The starting design is a 120-residue nanobody that lies against a strand and the adjoining loop of its target, a secreted protein from Actinomycetes (possibly a single domain of it).

Target sequence: MRKVTRLRRLGLVSAAVALGLATTPVAAYADGYDTPRSATVDGAGSTYAAGKAAAEQRARAAVLAVGHDCTPGQYDTFLTYMSPGGGTWVFRSTHQAMCVD

Starting nanobody: DVQLVESGGGLVQPGGSLRLSCAASGDIFSMILLGWYRQAPGKQRELVATIDSKSRTNYADSVKGRFTISRDNAKNTVYLQMNSLRPEDTAVYYCNAIRLDRGGNPSFYWGQGTLVTVSS

Co-folded model of the target and the binder:
Amino acid sequence: MRKVTRLRRLGLVSAAVALGLATTPVAAYADGYDTPRSATVDGAGSTYAAGKAAAEQRARAAVLAVGHDCTPGQYDTFLTYMSPGGGTWVFRSTHQAMCVD
Amino acid sequence: DVQLVESGGGLVQPGGSLRLSCAASGDIFSMILLGWYRQAPGKQRELVATIDSKSRTNYADSVKGRFTISRDNAKNTVYLQMNSLRPEDTAVYYCNAIRLDRGGNPSFYWGQGTLVTVSS
């Protein structure tokens, strides 16, 4: 199903026409992506960039543990602290996506 | 360059209160994170509290409900209100600030610290 979401750039003209919807370039993810899921997770890395990426990856994994087929969604990710020597960067990431149950 | 100067430390009885201030030589509203850390003798420096540019806060578990971090962008100052102080809060308290440059590279700045002693 994730491959179907990428095909929406092709315009699912036949499906949209069959359903009577004037849609689908706007509907980047087709019918069934109706369930909101959210997770807030901390992540850490040895650099600023690695810490941010780790938090976002872990938040995505938490969303996908419940709803395996989800839109790319959005991330709200912010730094919570840095270890005093600068060797550890800790972020908190909230990921929100629309999923198929 | 940004210079940070802490003040407000001192001797206080258990259960007492202190407010620490951290005056910045530069504009703090552009900082991605501002924070307080502390270091007790013989221990590693540890997190106390942080506040980001949207005023989201993070606290060490040991201080939640007793300490409040805040910022005043007009005064270029970060505060730590410390209530219900305990002997275990005795430490040198350090202000920290983090800024990203235009390339997304972080720089961080430390103050020289202010001593807080909670004596029973």
């Amino acid at each position: 199903m994730r491959k179907v979401t990428r095909l929406r750039r092709l315009g699912l003209v036949s499906a949209a026409v069959a359903l009577g919807l004037a849609t689908t370039p706007v509907a980047a993810y087709a019918d069934g992506y109706d369930t909101p899921r959210s997770a807030t997770v901390d992540g850490a890395g040895s650099t600023y960039a690695a810490g941010k990426a780790a938090a976002e990856q872990r938040a995505r994994a938490a969303v996908l543990a419940v709803g395996h087929d989800c839109t790319p969604g959005q991330y709200d990710t912010f730094l919570t602290y840095m270890s005093p020597g600068g060797g550890t960067w800790v972020f908190r990431s909230t990921h929100q996506a629309m999923c198929v149950d | 360059d940004v210079q940070l100067v802490e003040s407000g430390g001192g001797l206080v009885q258990p259960g007492g209160s202190l407010r620490l201030s951290c005056a910045a030589s530069g504009d703090i509203f552009s900082m991605i994170l501002l924070g307080w850390y502390r270091q007790a003798p013989g221990k590693q420096r540890e997190l106390v509290a942080t506040i980001d540019s949207k005023s989201r806060t993070n606290y060490a578990d040991s201080v939640k409900g007793r300490f409040t971090i805040s910022r005043d962008n007009a005064k270029n100052t970060v505060y730590l209100q410390m209530n219900s102080l305990r002997p275990e809060d005795t430490a040198v308290y350090y202000c920290n600030a983090i800024r990203l440059d235009r390339g997304g590279n972080p720089s961080f700045y430390w103050g020289q610290g202010t001593l807080v002693t909670v004596s029973s």

Residues are numbered sequentially along each chain, not by an antibody scheme. The binder's Thr50 and Tyr37 hydrogen-bond to the backbone of target Thr80 and Met82, respectively, while its Arg56 forms a salt bridge with target Asp76. Framework side chains gather around target Pro84, CDR3 covers target Met82 and Trp89, and both CDR1 and CDR3 reach Tyr48 on a target helix. Every structure and effect described here is computed rather than measured.

## Trial 1: Ser55Gly and Ser107Asn

Versus the starting design, the Ser55Gly/Ser107Asn variant is predicted to be the stronger binder. Neither position, in CDR2 and CDR3 respectively, makes lasting contact with the target before or after, so the contacts do not explain the gain. The variant becomes the current lead.

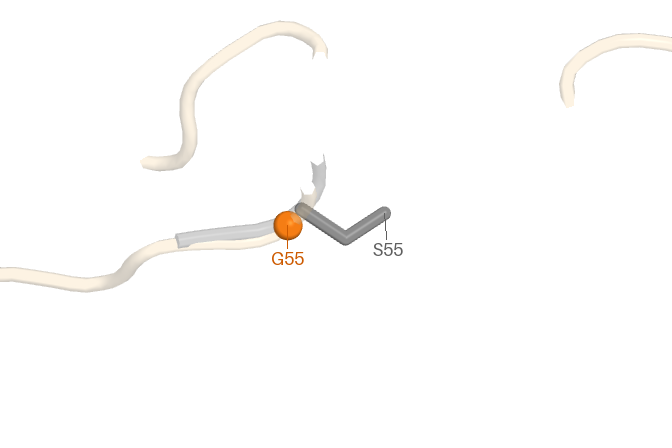
Ser55Gly is shown with the old side chain gray and the new one orange; target residues, blue in other close-ups, are too distant to be drawn. Dashes in these pictures mark polar contacts in a single prediction; the description keeps to bonds found in a majority of the models.

## Trial 2: Thr50Gln and Pro106Thr

If Thr50Gln and Pro106Thr are introduced, binding is expected to weaken sharply. In the current lead, Thr50 bonds to the target's Thr80 backbone and Pro106 rests against target Tyr48 and Trp89, whereas the variant cannot be placed reliably. Glutamine may be too long to sit so near the strand, or losing proline may loosen CDR3. Neither is kept.

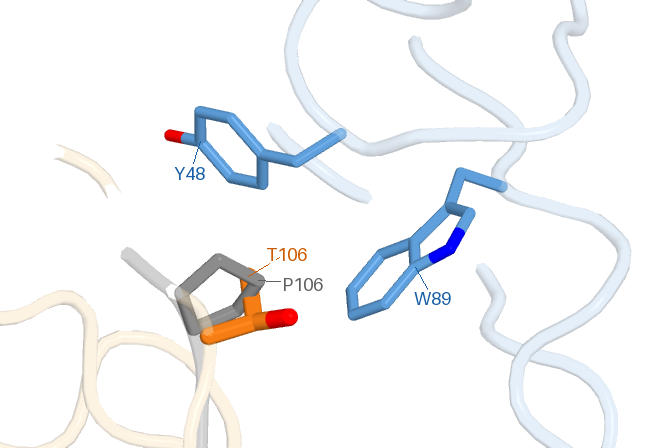
Pro106Thr is shown with target Tyr48 and Trp89.

## Trial 3: Leu33Lys and Leu100Lys

The Leu33Lys/Leu100Lys variant is predicted to bind far worse than the current lead. The binder's Leu33 lies against target Leu79 and Tyr81, and its Leu100 against target Tyr48. With lysines, no dependable binding arrangement emerges, plausibly because burying charge against these largely nonpolar side chains is costly. Both leucines stay.

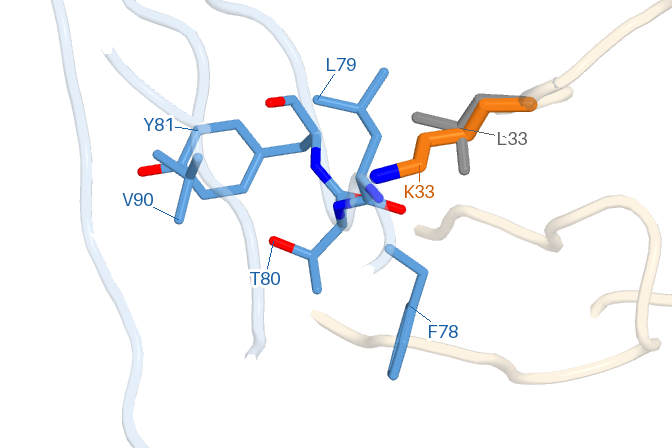
Leu33Lys is laid onto the earlier pose, near target Leu79, Thr80 and Tyr81.

## Trial 4: Asn58Tyr

In the modelled complex, the Asn58Tyr variant binds more favorably than the current lead. Asparagine at this CDR2 position touches only target Thr80, while tyrosine also reaches target Tyr81. The broad ring probably helps by covering more of the strand, and it is carried forward.

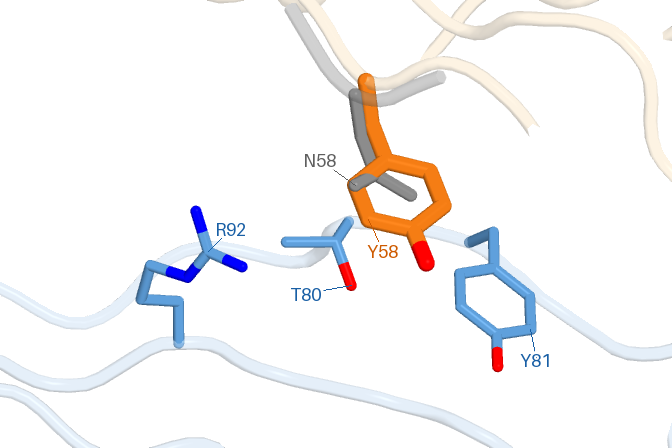
Asn58Tyr is shown with target Thr80, Tyr81 and Arg92.

## Trial 5: Arg56Asn

Compared with the current lead, Arg56Asn produces looser predicted binding. The short, neutral asparagine still meets target Phe78 but cannot form CDR2's salt bridge to target Asp76. Packing shifts elsewhere too, but the missing charge pair is the likeliest cause. Arginine is retained.

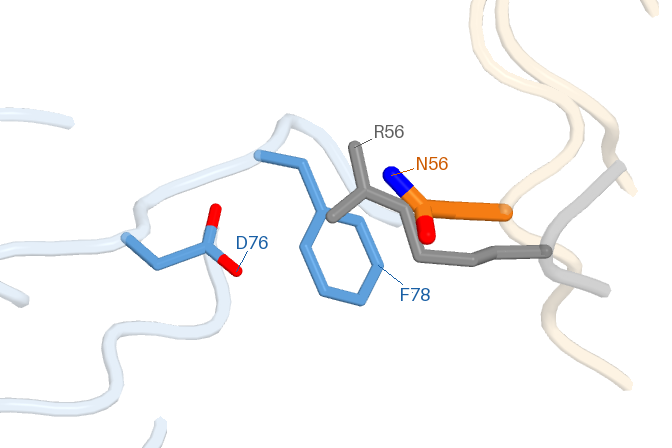
Arg56Asn is shown with target Asp76 and Phe78.

## Trial 6: Leu33Glu and Leu100Val

Versus the current lead, the Leu33Glu/Leu100Val variant is predicted to be much the weaker binder, and it is set aside. The leucines contact target Leu79 and Tyr48, respectively, but the variant finds no convincing position. Charge of either sign may be unwelcome at binder position 33, although the shorter valine could also contribute.

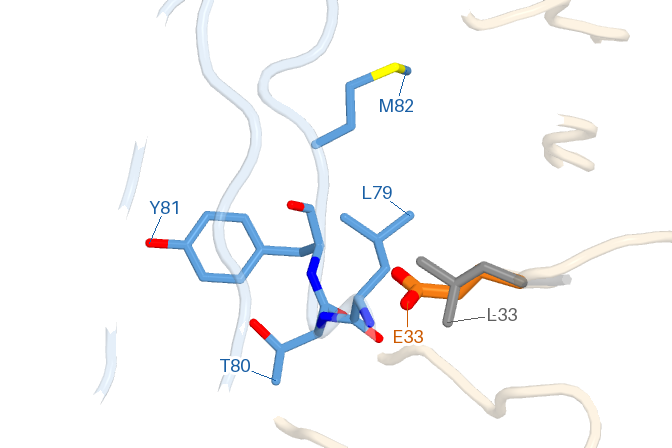
Leu33Glu is laid onto the earlier pose, near target Leu79, Thr80, Tyr81 and Met82.

## Trial 7: Tyr58Met and Leu100Tyr

If Tyr58Met and Leu100Tyr are introduced, binding is expected to weaken. The binder's Met58 keeps target Thr80 but trades Tyr81 for Arg92, while its Tyr100 hydrogen-bonds to target Tyr48 in place of leucine's nonpolar contact. Either exchange could outweigh the packing that CDR3 gains on target Leu79 and Gly85. The current lead stands.

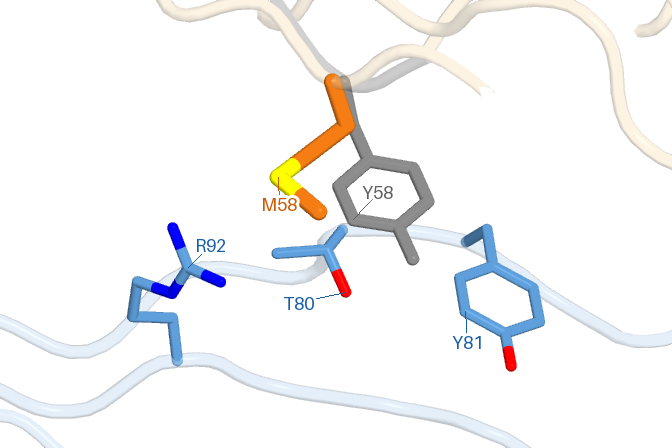
Tyr58Met is shown with target Thr80, Tyr81 and Arg92.

## Trial 8: Thr50Tyr and Asp52Tyr

The Thr50Tyr/Asp52Tyr variant is predicted to bind far worse and is dropped. In the current lead, Thr50 bonds to the target backbone and Asp52 just grazes target Phe78. The variant's placement is uncertain, but bulky rings could plausibly crowd CDR2 away from the strand.

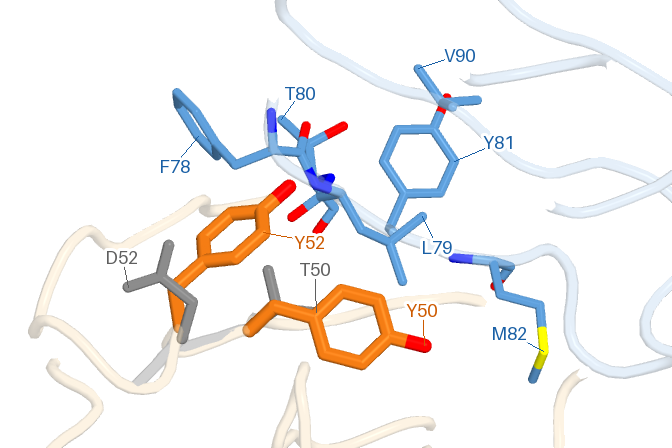
Thr50Tyr and Asp52Tyr are laid onto the earlier pose, beside target Phe78 through Met82.

## Trial 9: Arg56Trp

In the modelled complex, the Arg56Trp variant binds less favorably than the current lead. Like asparagine, tryptophan keeps the contact with target Phe78 and loses the salt bridge to target Asp76. That both a small and a large neutral residue fall short suggests that the charge matters, and arginine stays.

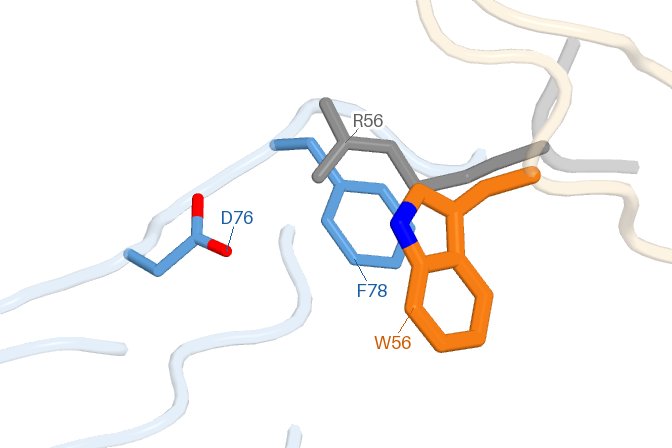
Arg56Trp is shown with target Asp76 and Phe78.

## Trial 10: Phe108His

Compared with the current lead, Phe108His produces roughly equivalent predicted binding. Either ring at this CDR3 position lies against target Met82, so the site appears to tolerate some polarity. With no clear gain, phenylalanine remains.

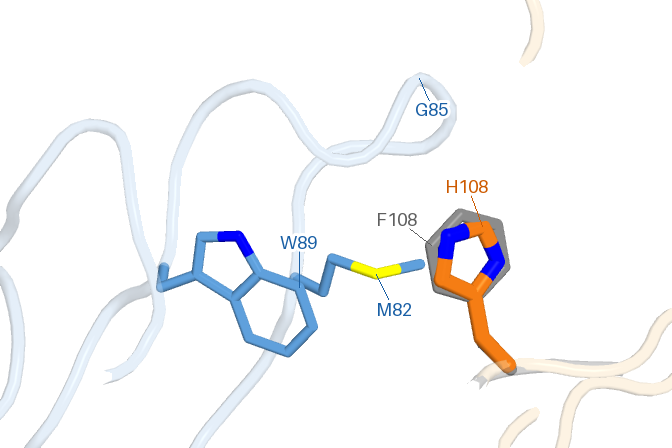
Phe108His is shown with target Met82, Gly85 and Trp89.

## Trial 11: Ile98Asn and Gly104Val

Versus the current lead, the Ile98Asn/Gly104Val variant is predicted to be by far the weaker binder. The nanobody docks differently, with Asn98 bonding to the target's Thr80 backbone, whereas isoleucine covers target Met82 and Trp89. Binder position 104 loses its faint contact with target Tyr48. Removing a hydrophobic anchor may be responsible, though replacing glycine could also distort CDR3. Neither substitution is kept.

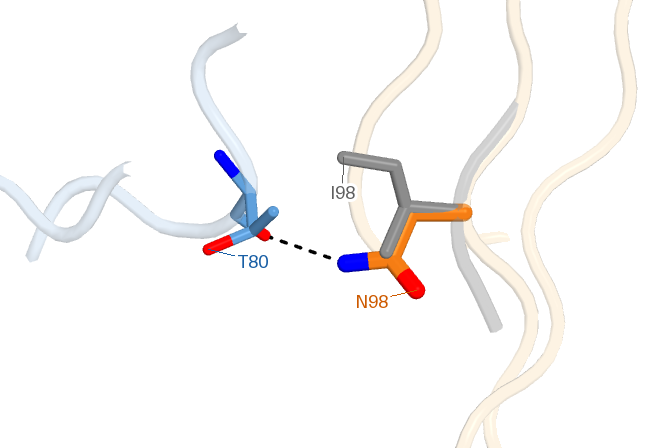
Ile98Asn is shown with target Thr80, the old binder being laid onto the new pose.

## Trial 12: Asn96Leu and Phe108Tyr

If Asn96Leu and Phe108Tyr are introduced, binding is expected to improve. Leu96 in CDR3 settles against target Met82, which asparagine only brushes. The binder's Tyr108 keeps target Met82, adds Gly86 and Trp89, and hydrogen-bonds to the Gly85 backbone; its Leu33 also gains target Thr80. Better enclosure of the methionine and the new bond may both contribute, and the pair enters the current lead.

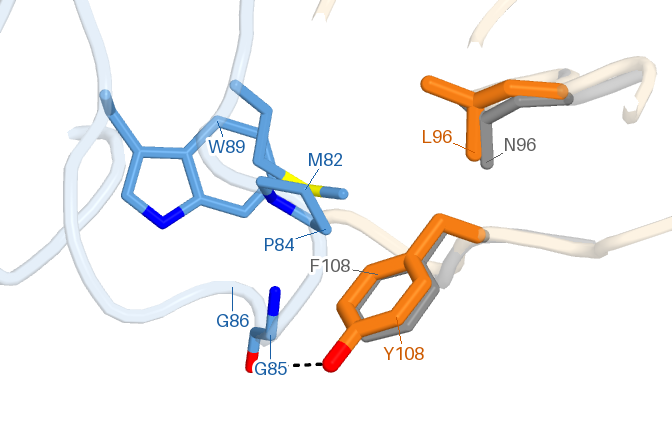
Phe108Tyr and Asn96Leu are shown with target Met82, Gly85, Gly86 and Trp89.

## Trial 13: Leu96Lys and Tyr108Trp

The Leu96Lys/Tyr108Trp variant is predicted to bind worse and is not adopted. Tryptophan preserves tyrosine's packing partners but loses the bond to target Gly85. Lysine still touches target Met82, though it brings a charge near that nonpolar side chain. Either change could account for the decline.

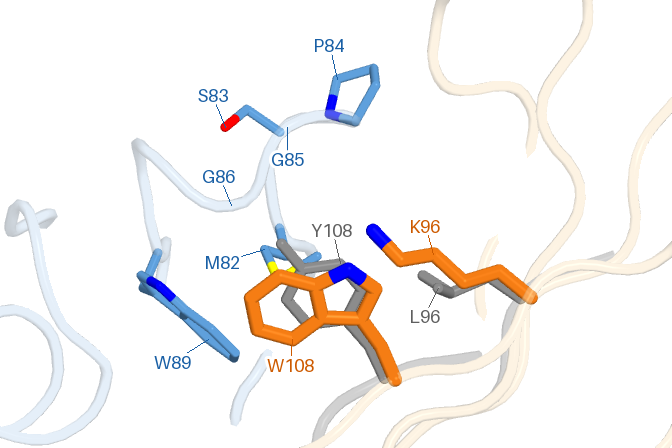
Tyr108Trp and Leu96Lys are shown with target Met82, Gly85, Gly86 and Trp89.

## Trial 14: Leu33His and Leu96Trp

In the modelled complex, the Leu33His/Leu96Trp variant binds far less favorably than the current lead. Histidine keeps target Leu79 and exchanges Thr80 for Tyr48, while tryptophan reaches target Leu79 as well as Met82. However, the binder's Thr50 loses its backbone bond, and both it and Tyr58 leave target Tyr81. The larger side chains may push CDR2 out of position, and the leucines are retained.

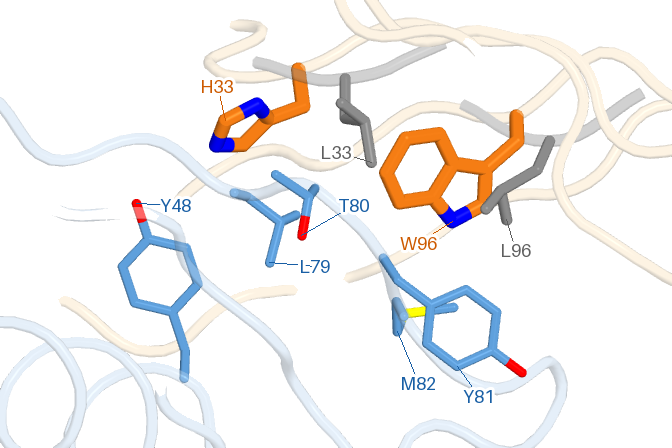
Leu33His and Leu96Trp are shown with target Tyr48 and Leu79 through Met82.

## Trial 15: Pro106Tyr and Tyr108Phe

Compared with the current lead, Pro106Tyr with Tyr108Phe produces looser predicted binding. Both positions keep their packing partners, but phenylalanine lacks the hydroxyl that bonds to target Gly85, and the binder's Leu100 parts from target Tyr48. The result again suggests that the hydroxyl is useful, without isolating it. The current lead is unchanged.

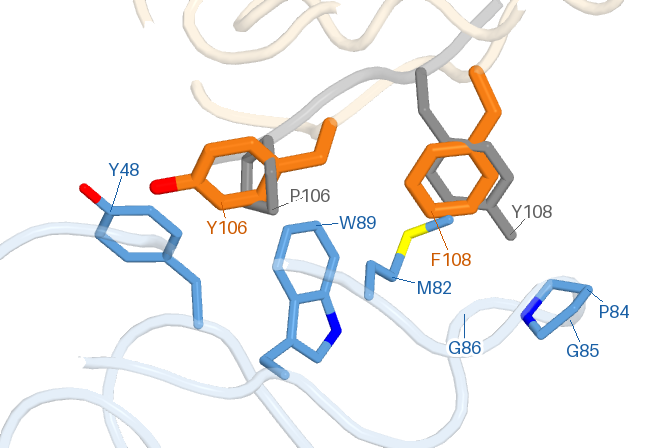
Tyr108Phe and Pro106Tyr are shown with target Tyr48, Met82, Gly85 and Trp89.

## Trial 16: Asp52Tyr and Arg56Lys

Versus the current lead, the Asp52Tyr/Arg56Lys variant is predicted to be a much weaker binder, and it is discarded. Lysine preserves the salt bridge to target Asp76, and tyrosine engages target Phe78 more fully than aspartate does. Yet the binder's Thr50 loses its backbone bond, its Leu33 leaves target Thr80, and its Tyr37 shifts its packing from target Pro84 to Met82. Added bulk at position 52 may displace the interface, although lysine could share responsibility.

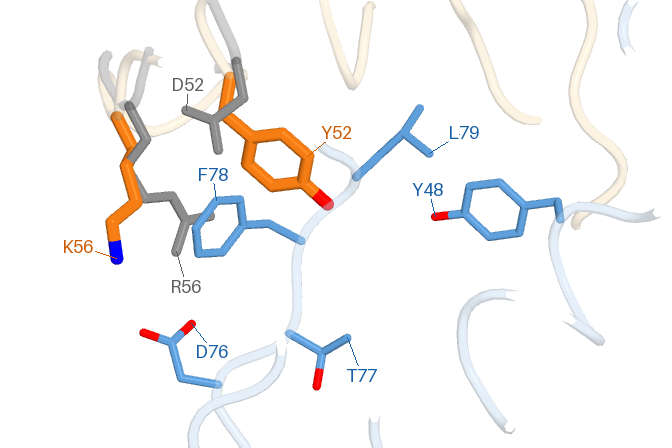
Arg56Lys and Asp52Tyr are shown with target Asp76, Phe78 and Leu79.

## The resulting design

The best design is that of trial 12, carrying Ser55Gly, Asn58Tyr, Asn96Leu, Ser107Asn and Phe108Tyr. Its interface is modelled with confidence, and its predicted binding is far better than that of the starting design.

Final nanobody: DVQLVESGGGLVQPGGSLRLSCAASGDIFSMILLGWYRQAPGKQRELVATIDSKGRTYYADSVKGRFTISRDNAKNTVYLQMNSLRPEDTAVYYCLAIRLDRGGNPNYYWGQGTLVTVSS

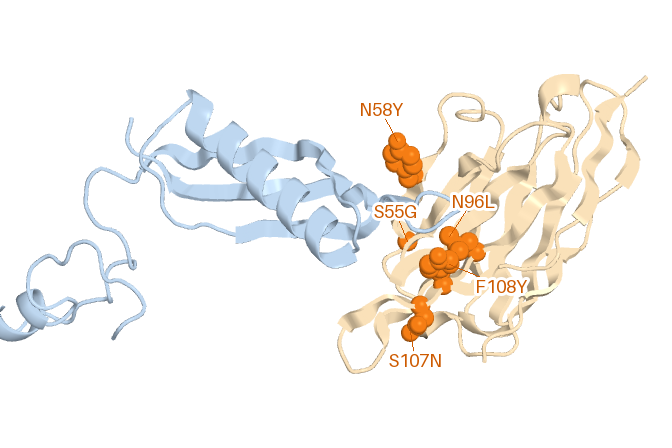
The final complex is shown with the target pale blue, the binder pale orange and the side chains that differ from the start as orange spheres.

The predictions favor a binder that fits closely along the target strand from Asp76 to Met82. Single substitutions give the clearest evidence, supporting arginine at binder position 56, opposite target Asp76, and tyrosine at 58, over target Thr80 and Tyr81. Paired substitutions suggest a compact hydrogen-bonding threonine at binder position 50, aliphatic side chains at 33, 96 and 98 against target Leu79, Met82 and Trp89, and tyrosine at 108 to reach the target's Gly85 backbone. The binder's Leu100 and Pro106 cover target Tyr48, while its framework contacts around target Pro84 remain untested.

The predictions disfavor removing the charge at binder position 56. Less certainly, they disfavor charged or polar residues at the aliphatic sites and extra bulk at 33, 50, 52 or 96. New local contacts appear to be a poor exchange when they come at the cost of hydrogen bonds to the target backbone.